The target is a bacterial DUF5678 domain-containing protein.

Target sequence: MPDSSRIISGKKFMWDGVVYPTQEEAQGVVEKYRKDNFEVESEEEENQFLVYTRRAVKEIVLDGKPPA

Starting nanobody, numbered sequentially like the target: EVQLLESGGGLVQAGDSLRLSCAASGRTSSINQMGWFRQAPGKEREFVAAINLIIGTTYYADSVKGRFTISRDNAKNTVYLQMNSLKPEDTAIYYCAASREIINLRSQYTPDYSYWGQGTQVTVSS

In silico complex, binder last:
Amino acid sequence: MPDSSRIISGKKFMWDGVVYPTQEEAQGVVEKYRKDNFEVESEEEENQFLVYTRRAVKEIVLDGKPPA
Amino acid sequence: EVQLLESGGGLVQAGDSLRLSCAASGRTSSINQMGWFRQAPGKEREFVAAINLIIGTTYYADSVKGRFTISRDNAKNTVYLQMNSLKPEDTAIYYCAASREIINLRSQYTPDYSYWGQGTQVTVSS
């Protein structure tokens, strides 16, 4: 079972819970997430592709609380 | 400051269908994933279904797969749970939940969801 999260460069990335069967499908999903301002890391594991995401935060505090 | 409001619950007979709705209001642009959970009397809240609002992928608990369908409206402010072939064991309070993050779509861990509705009762008589 893929890990539910990963720490990459000190940032927590979350697996989206889907195992993609091809690199093409995973890349299409990566592009969709990036258009919505997510940081995205894809990984290949045993000919299966995993996508880990993190919302890209620009250090703007809009609701009075800092991001986690 | 996201509010979730479930509707569509009621009393039905086994074999019937119901459609639940969950309307999100407030800062809805911050919601990226939504799901349904349910809780029968004396039992822990259990996962039913989830949808990733960015890419549209869905996931279902085994007990409802093939009978229930989660979907969303075009504005992505409302999700639905179409419940077909209802059984008495589906009797529960159904809760809508939402996350500000993309989380493991298969996650049944309730703290992974930041926002919760008040619930709507579904009762299925035999």
């Amino acid at each position: 079972m893929p890990d539910s999260s990963r720490i990459i460069s000190g940032k927590k990335f979350m697996w989206d819970g889907v195992v993609y069967p091809t690199q093409e499908e995973a890349q299409g999903v990566v592009e969709k997430y990036r258009k919505d301002n997510f940081e995205v890391e894809s990984e290949e594991e045993e000919n299966q592709f995993l996508v880990y995401t993190r919302r890209a935060v620009k250090e703007i505090v809009l609701d009075g609380k800092p991001p986690a | 400051e996201v509010q979730l409001l479930e509707s569509g619950g009621g009393l039905v007979q086994a074999g019937d269908s119901l459609r639940l709705s969950c309307a999100a209001s407030g800062r809805t642009s911050s919601i990226n994933q939504m799901g349904w959970f349910r809780q029968a009397p004396g039992k822990e809240r259990e996962f039913v279904a989830a949808i990733n609002l960015i890419i549209g992928t869905t996931y279902y608990a085994d007990s409802v797969k093939g009978r229930f369908t989660i979907s969303r409206d075009n504005a992505k402010n409302t999700v639905y749970l179409q419940m077909n072939s209802l059984k008495p064991e589906d009797t529960a309070i159904y809760y809508c939940a939402a996350s500000r993050e993309i989380i493991n779509l298969r996650s049944q861990y309730t703290p992974d969801y930041s926002y919760w509705g008040q619930g709507t009762q579904v009762t299925v008589s035999s």

All structures and binding effects here come from computation rather than measurement.

## Positions 33, 100 and 114

Would changing the binder's glutamine 33 to glutamate, arginine 100 to glutamine and serine 114 to aspartate tighten or loosen its grip? Tighten it, the prediction says, and this mutant becomes the running best.

In CDR3, Arg100 only grazed target Arg55, whereas Gln100 lies against target Lys58 and Glu59 and hydrogen-bonds to the latter's backbone. Asp114 gains contact with target Val61, while binder position 33 has no steady partner either way. The pose shifts, adding a salt bridge from binder Arg27 to target Glu59 and a hydrogen bond from binder Arg45 to the backbone of target Pro67. The credit cannot yet be divided.

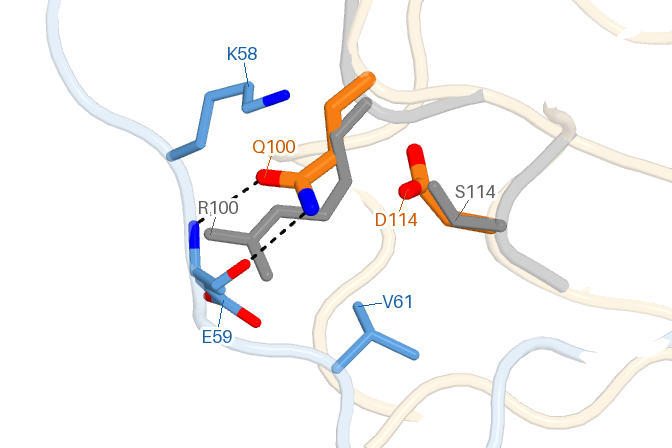
Arginine 100 to glutamine and serine 114 to aspartate near target Lys58, Glu59 and Val61, with the old binder overlaid on the new pose (old side chains gray, new orange, target blue). Only one of the repeated predictions is pictured each time, with dashes for its possible hydrogen bonds; the text goes by what most predictions agree on, which may be fewer bonds.

## Position 100

How would you describe the impact of glutamine 100 to arginine on binding? Strongly negative, by prediction.

This reversal leaves no reliable pose, which argues that Gln100 matters to the running best. A neutral amide probably suits the surroundings of target Arg55 and Lys58 better than another positive charge.

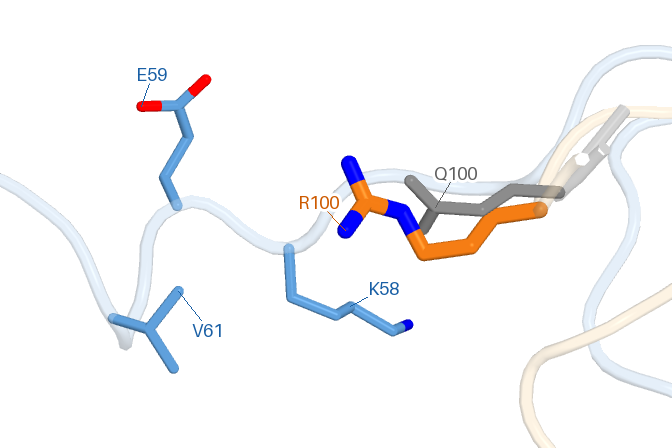
Glutamine 100 to arginine, with target Lys58, Glu59 and Val61.

## Position 114

True or false: the aspartate 114 to proline mutant would outperform the running best. False, it is expected to fall far short.

Asp114 rests against target Val61, but with proline the binder cannot be placed with confidence. Proline's ring restricts the backbone and may distort this end of CDR3.

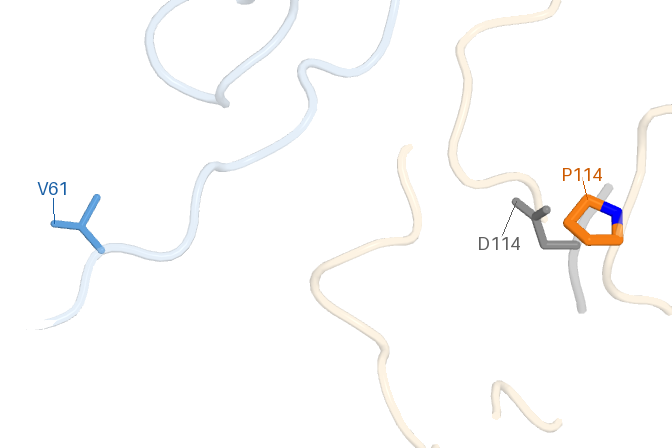
Aspartate 114 to proline, with target Val61.

## Position 32

Would asparagine 32 to serine strengthen or weaken the hold on the target? Strengthen it, as modelled, making this the running best.

Like the asparagine, Ser32 in CDR1 touches target Phe38, but it adds a hydrogen bond to target Arg55. Binder Gln100 also gains a backbone hydrogen bond to that arginine. The smaller side chain may let both settle into bonding position.

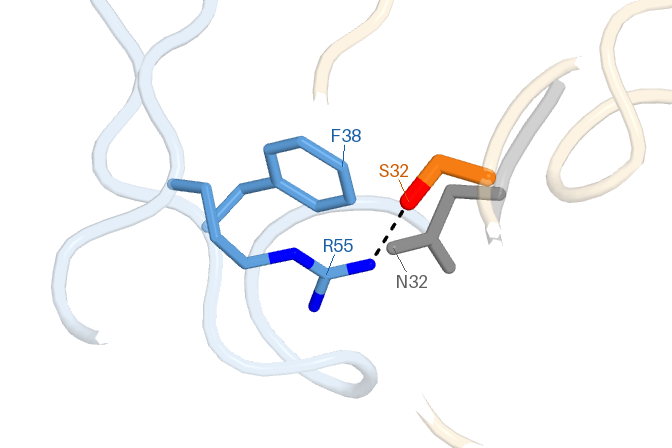
Asparagine 32 to serine, with target Phe38 and Arg55.

## Positions 57, 101 and 106

What impact would threonine 57 to isoleucine, glutamate 101 to methionine and arginine 106 to serine have together? A very negative one, the modelling suggests.

Binder Glu101 formed a salt bridge with target Lys58 and a hydrogen bond to the backbone of target Arg55. Methionine makes neither and only brushes target Met14. Ile57 keeps the contact with target Val18, Ser106 loses the arginine's faint contacts, and the pose moves. Removing the negative charge is the likeliest cause, though it is not tested alone.

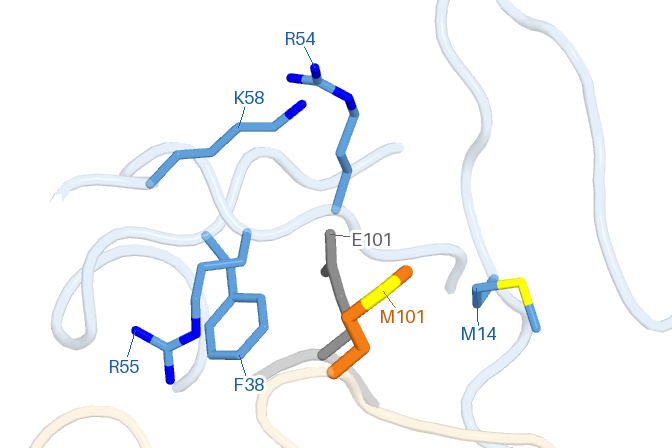
Glutamate 101 to methionine, with target Met14, Phe38, Arg54, Arg55 and Lys58.

## Position 107

True or false: serine 107 to asparagine would beat the running best. False, the two are predicted to roughly tie.

Neither side chain at this CDR3 position makes lasting contact with the target. Ser107 stays.

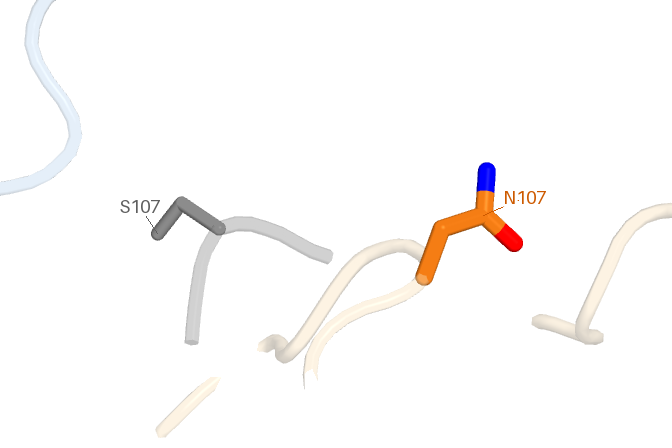
Serine 107 to asparagine, with the old binder overlaid on the new pose and no target residue near enough to draw.

## Positions 32, 59 and 113

Would serine 32 to threonine, tyrosine 59 to histidine and tyrosine 113 to leucine tighten or loosen the grip? Loosen it greatly, according to the prediction.

Binder Thr32 still meets target Phe38 but drops the bond to target Arg55. In CDR2, Tyr59 hydrogen-bonded to the backbone of target Asp16, and the shorter histidine does not. Leu113 gives up only a glancing contact with target Gly64. Either lost hydrogen bond could contribute.

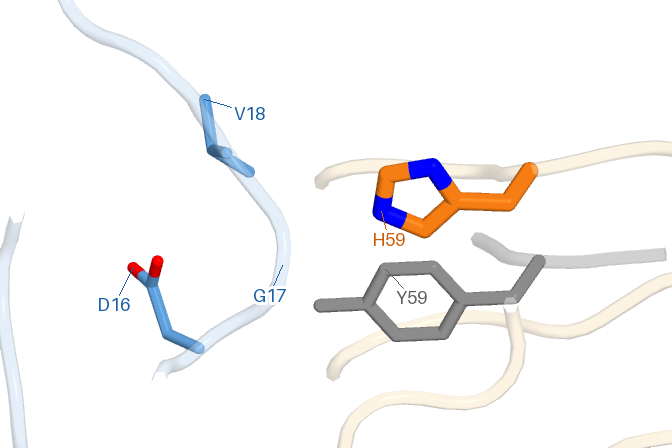
Tyrosine 59 to histidine, with target Asp16, Gly17 and Val18.

## Positions 55, 59 and 103

How would isoleucine 55 to valine, tyrosine 59 to tryptophan and isoleucine 103 to phenylalanine affect binding? Negatively, in the computed comparison.

Binder Ile55 sits against Val29, Lys32 and Tyr33 of a target helix, and the smaller valine loses Lys32. Trp59 lacks tyrosine's hydroxyl and its bond to target Asp16, while Phe103 loses light contacts with target Met14 and Trp15. No single substitution can be blamed.

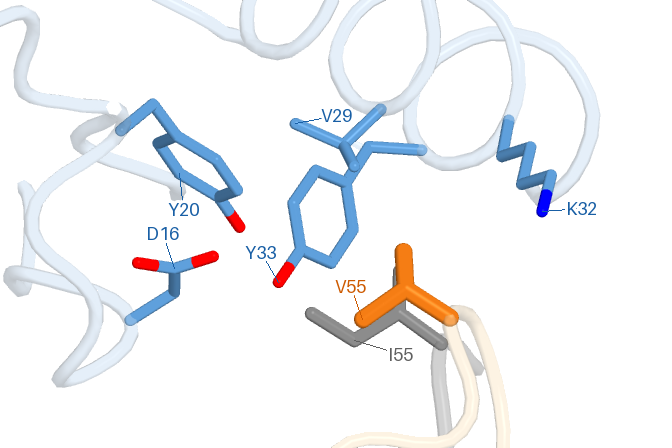
Isoleucine 55 to valine, with target Asp16, Tyr20, Val29, Lys32 and Tyr33.

## Position 55

True or false: isoleucine 55 to phenylalanine would improve on the running best. False, it is predicted to do much worse.

No dependable pose emerges. The aromatic ring may be too bulky for the spot isoleucine fills on the target helix, so being hydrophobic seems insufficient here.

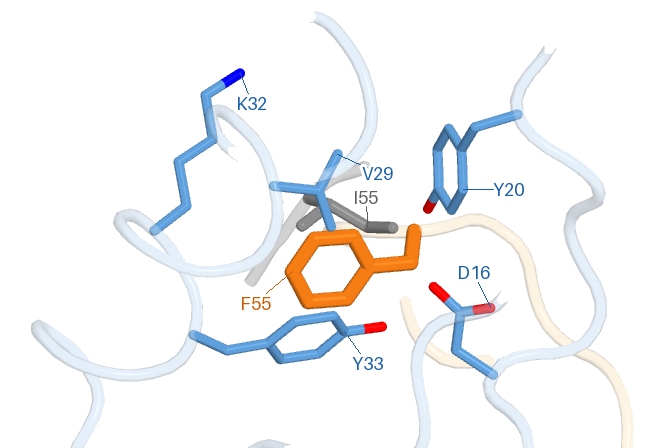
Isoleucine 55 to phenylalanine, with target Asp16, Tyr20, Val29, Lys32 and Tyr33.

## Position 107 again

Would serine 107 to glycine firm up or relax the grip? Neither, likely: predicted binding is about the same.

Glycine, like serine, has no steady partner on the target, so this position appears tolerant. The running best is unchanged.

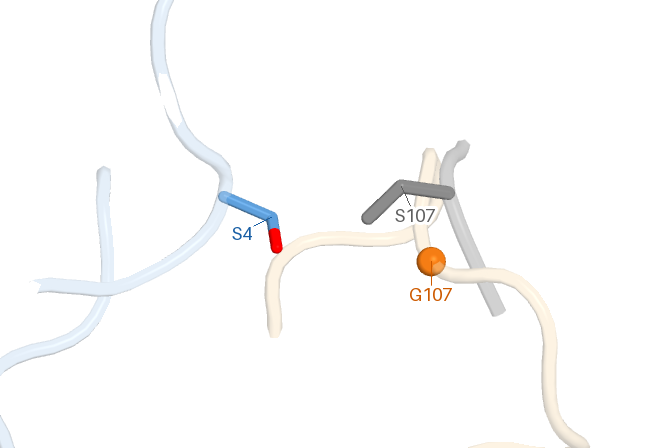
Serine 107 to glycine, with target Ser4.

## Position 104

How would you describe the effect of asparagine 104 to aspartate? Positive, by prediction, and the mutant becomes the running best.

Binder Asn104 touched target Asp16 and Gly17, while the aspartate touches only Gly17. Elsewhere, binder Glu101 and Ile103 gain packing against target Met14, and binder Arg45 against target Pro66. The substituted residue's own contacts do not explain the gain, which may come from a small resettling of CDR3.

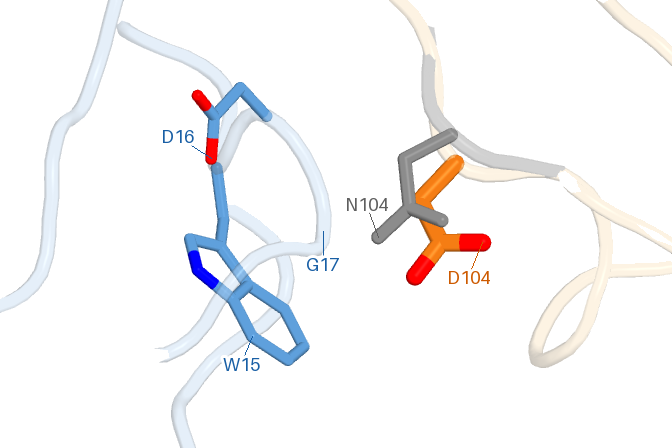
Asparagine 104 to aspartate, with target Trp15, Asp16 and Gly17.

## Position 114 again

True or false: aspartate 114 to tyrosine would outperform the running best. False, it is expected to underperform.

Although larger, tyrosine only skims target Val61 and Gly64. Binder Asp104 picks up target Trp15, but binder Glu101 loses its packing against target Met14 and Arg55. As with proline, the replacement may disturb how the loop sits.

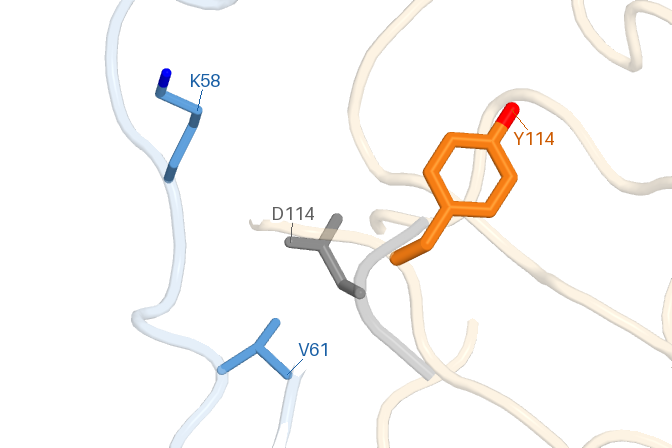
Aspartate 114 to tyrosine, with target Lys58 and Val61.

## Position 59

Would tyrosine 59 to arginine tighten or loosen the grip? Loosen it, as computed.

Arginine might seem a natural partner for target Asp16, yet it forms no salt bridge and loses tyrosine's bond to that residue's backbone. Binder Arg106 also loses its hydrogen bond to the backbone of target Gly17. Placing a hydroxyl accurately seems to matter more here than opposite charge.

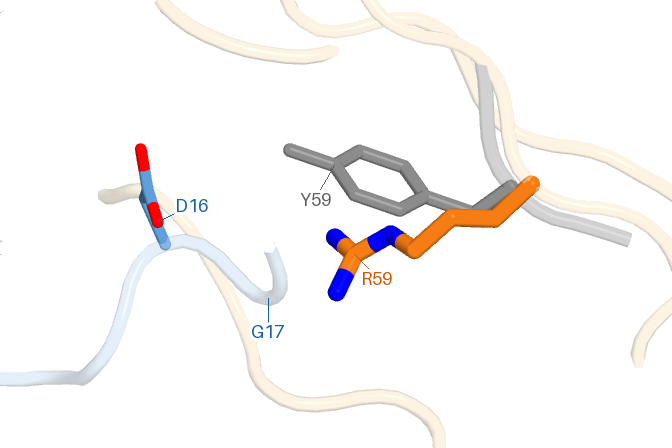
Tyrosine 59 to arginine, with target Asp16 and Gly17.

## Positions 103, 114 and 115

What would isoleucine 103 to proline, aspartate 114 to glutamate and tyrosine 115 to histidine do to binding? Harm it severely, the prediction indicates.

In the running best, Ile103 lies against target Met14, and both Asp114 and Tyr115 against target Val61. The mutant has no trustworthy pose. Proline may bend CDR3 unfavorably, but the three effects cannot be separated.

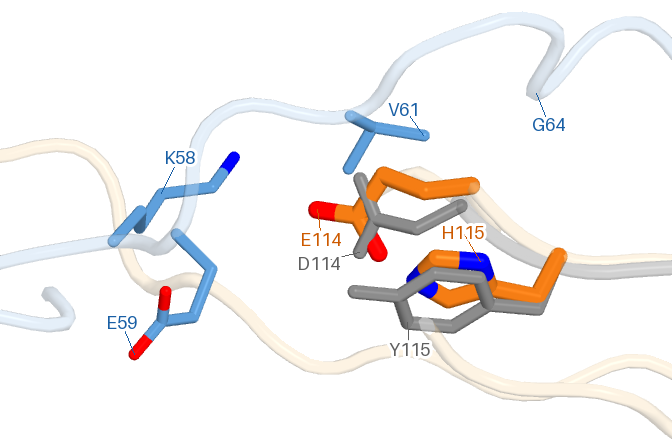
Aspartate 114 to glutamate and tyrosine 115 to histidine, overlaid on the earlier pose, with target Lys58, Glu59, Val61 and Gly64.

## Position 52

True or false: asparagine 52 to serine would bind better than the running best. False, it is modelled as far weaker.

Asn52 in CDR2 hydrogen-bonds to target Tyr33, which serine is probably too short to reach. Binder Ile55 also loses target Lys32, and binder Glu101 and Ile103 lose their packing on target Met14. That one bond may steady both loops.

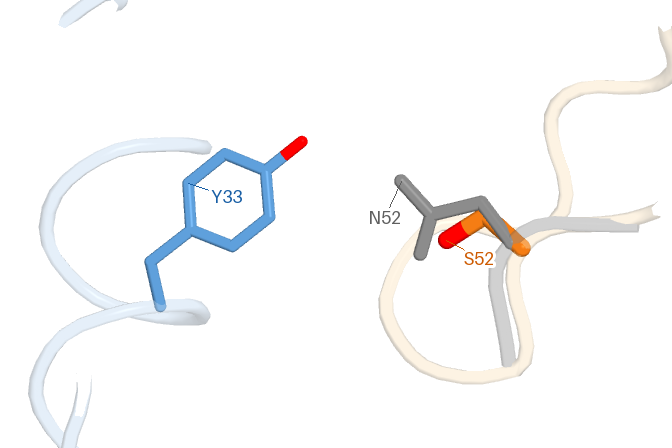
Asparagine 52 to serine, with target Tyr33.

## Positions 27, 59 and 106

Would arginine 27 to lysine, tyrosine 59 to asparagine and arginine 106 to threonine strengthen or weaken the hold? Weaken it sharply, by prediction.

These binder positions supplied a salt bridge to target Glu59 and hydrogen bonds to the backbones of target Asp16 and Gly17, respectively. All three replacements are shorter and may fall out of reach, but without a credible pose the cause stays uncertain.

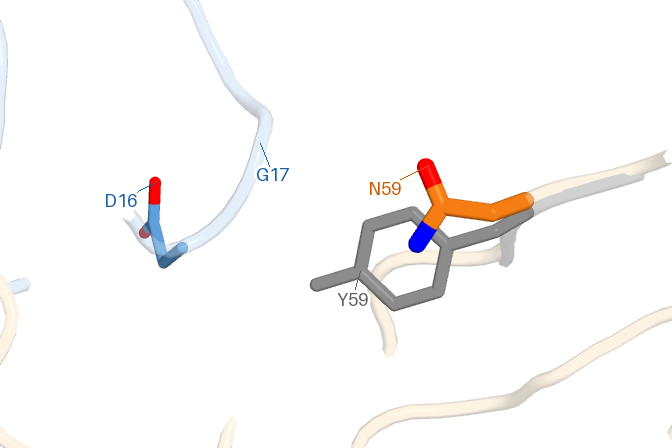
Tyrosine 59 to asparagine, overlaid on the earlier pose, with target Asp16 and Gly17.

## Positions 32, 100 and 104

How would you describe the impact of serine 32 to aspartate, glutamine 100 to arginine and aspartate 104 to asparagine? Heavily negative, as computed.

Binder Asp32 gains a salt bridge with target Arg55 but leaves target Phe38. Arg100 forfeits glutamine's hydrogen bonds, while Asn104 still touches target Gly17. The pose shifts and binder Arg27 loses its salt bridge. Two substitutions undo earlier gains, so Asp32 cannot be judged alone.

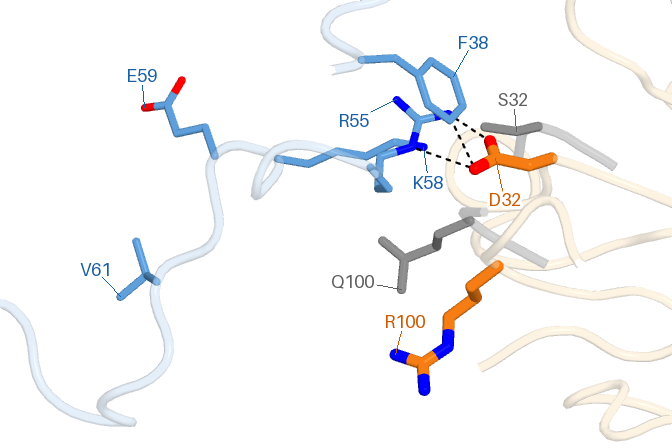
Glutamine 100 to arginine and serine 32 to aspartate, with target Phe38, Arg55, Lys58, Glu59 and Val61.

## What the target wants

The best design overall is the running best obtained with asparagine 104 to aspartate, carrying Ser32, Glu33, Gln100, Asp104 and Asp114. It is predicted to bind far better than the start, with a confidently modelled interface.

Final sequence: EVQLLESGGGLVQAGDSLRLSCAASGRTSSISEMGWFRQAPGKEREFVAAINLIIGTTYYADSVKGRFTISRDNAKNTVYLQMNSLKPEDTAIYYCAASQEIIDLRSQYTPDYDYWGQGTQVTVSS

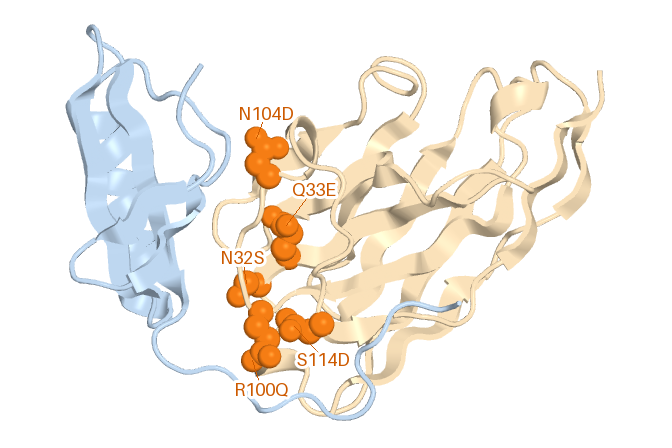
The final complex, with the target pale blue, the binder pale orange and side chains that differ from the start as orange spheres.

Around target Arg55, Lys58 and Glu59, the predictions favor a binder with small, polar Ser32 and neutral Gln100, alongside the salt bridges of Glu101 and Arg27. At the target helix, they favor Asn52 bonding to target Tyr33, with aliphatic Ile54 and Ile55 packed beside it. Near target Asp16 and Gly17, they favor the binder's Tyr59 hydroxyl and Asp104. The target's tail, from Val61 to Pro67, is held by binder Asp114 and Tyr115 and framework Arg45, Tyr95 and Trp116.

On the binder, the predictions discourage arginine at 59 or 100, phenylalanine at 55, serine at 52, and proline or tyrosine at 114. Position 107 makes little difference among the residues tried.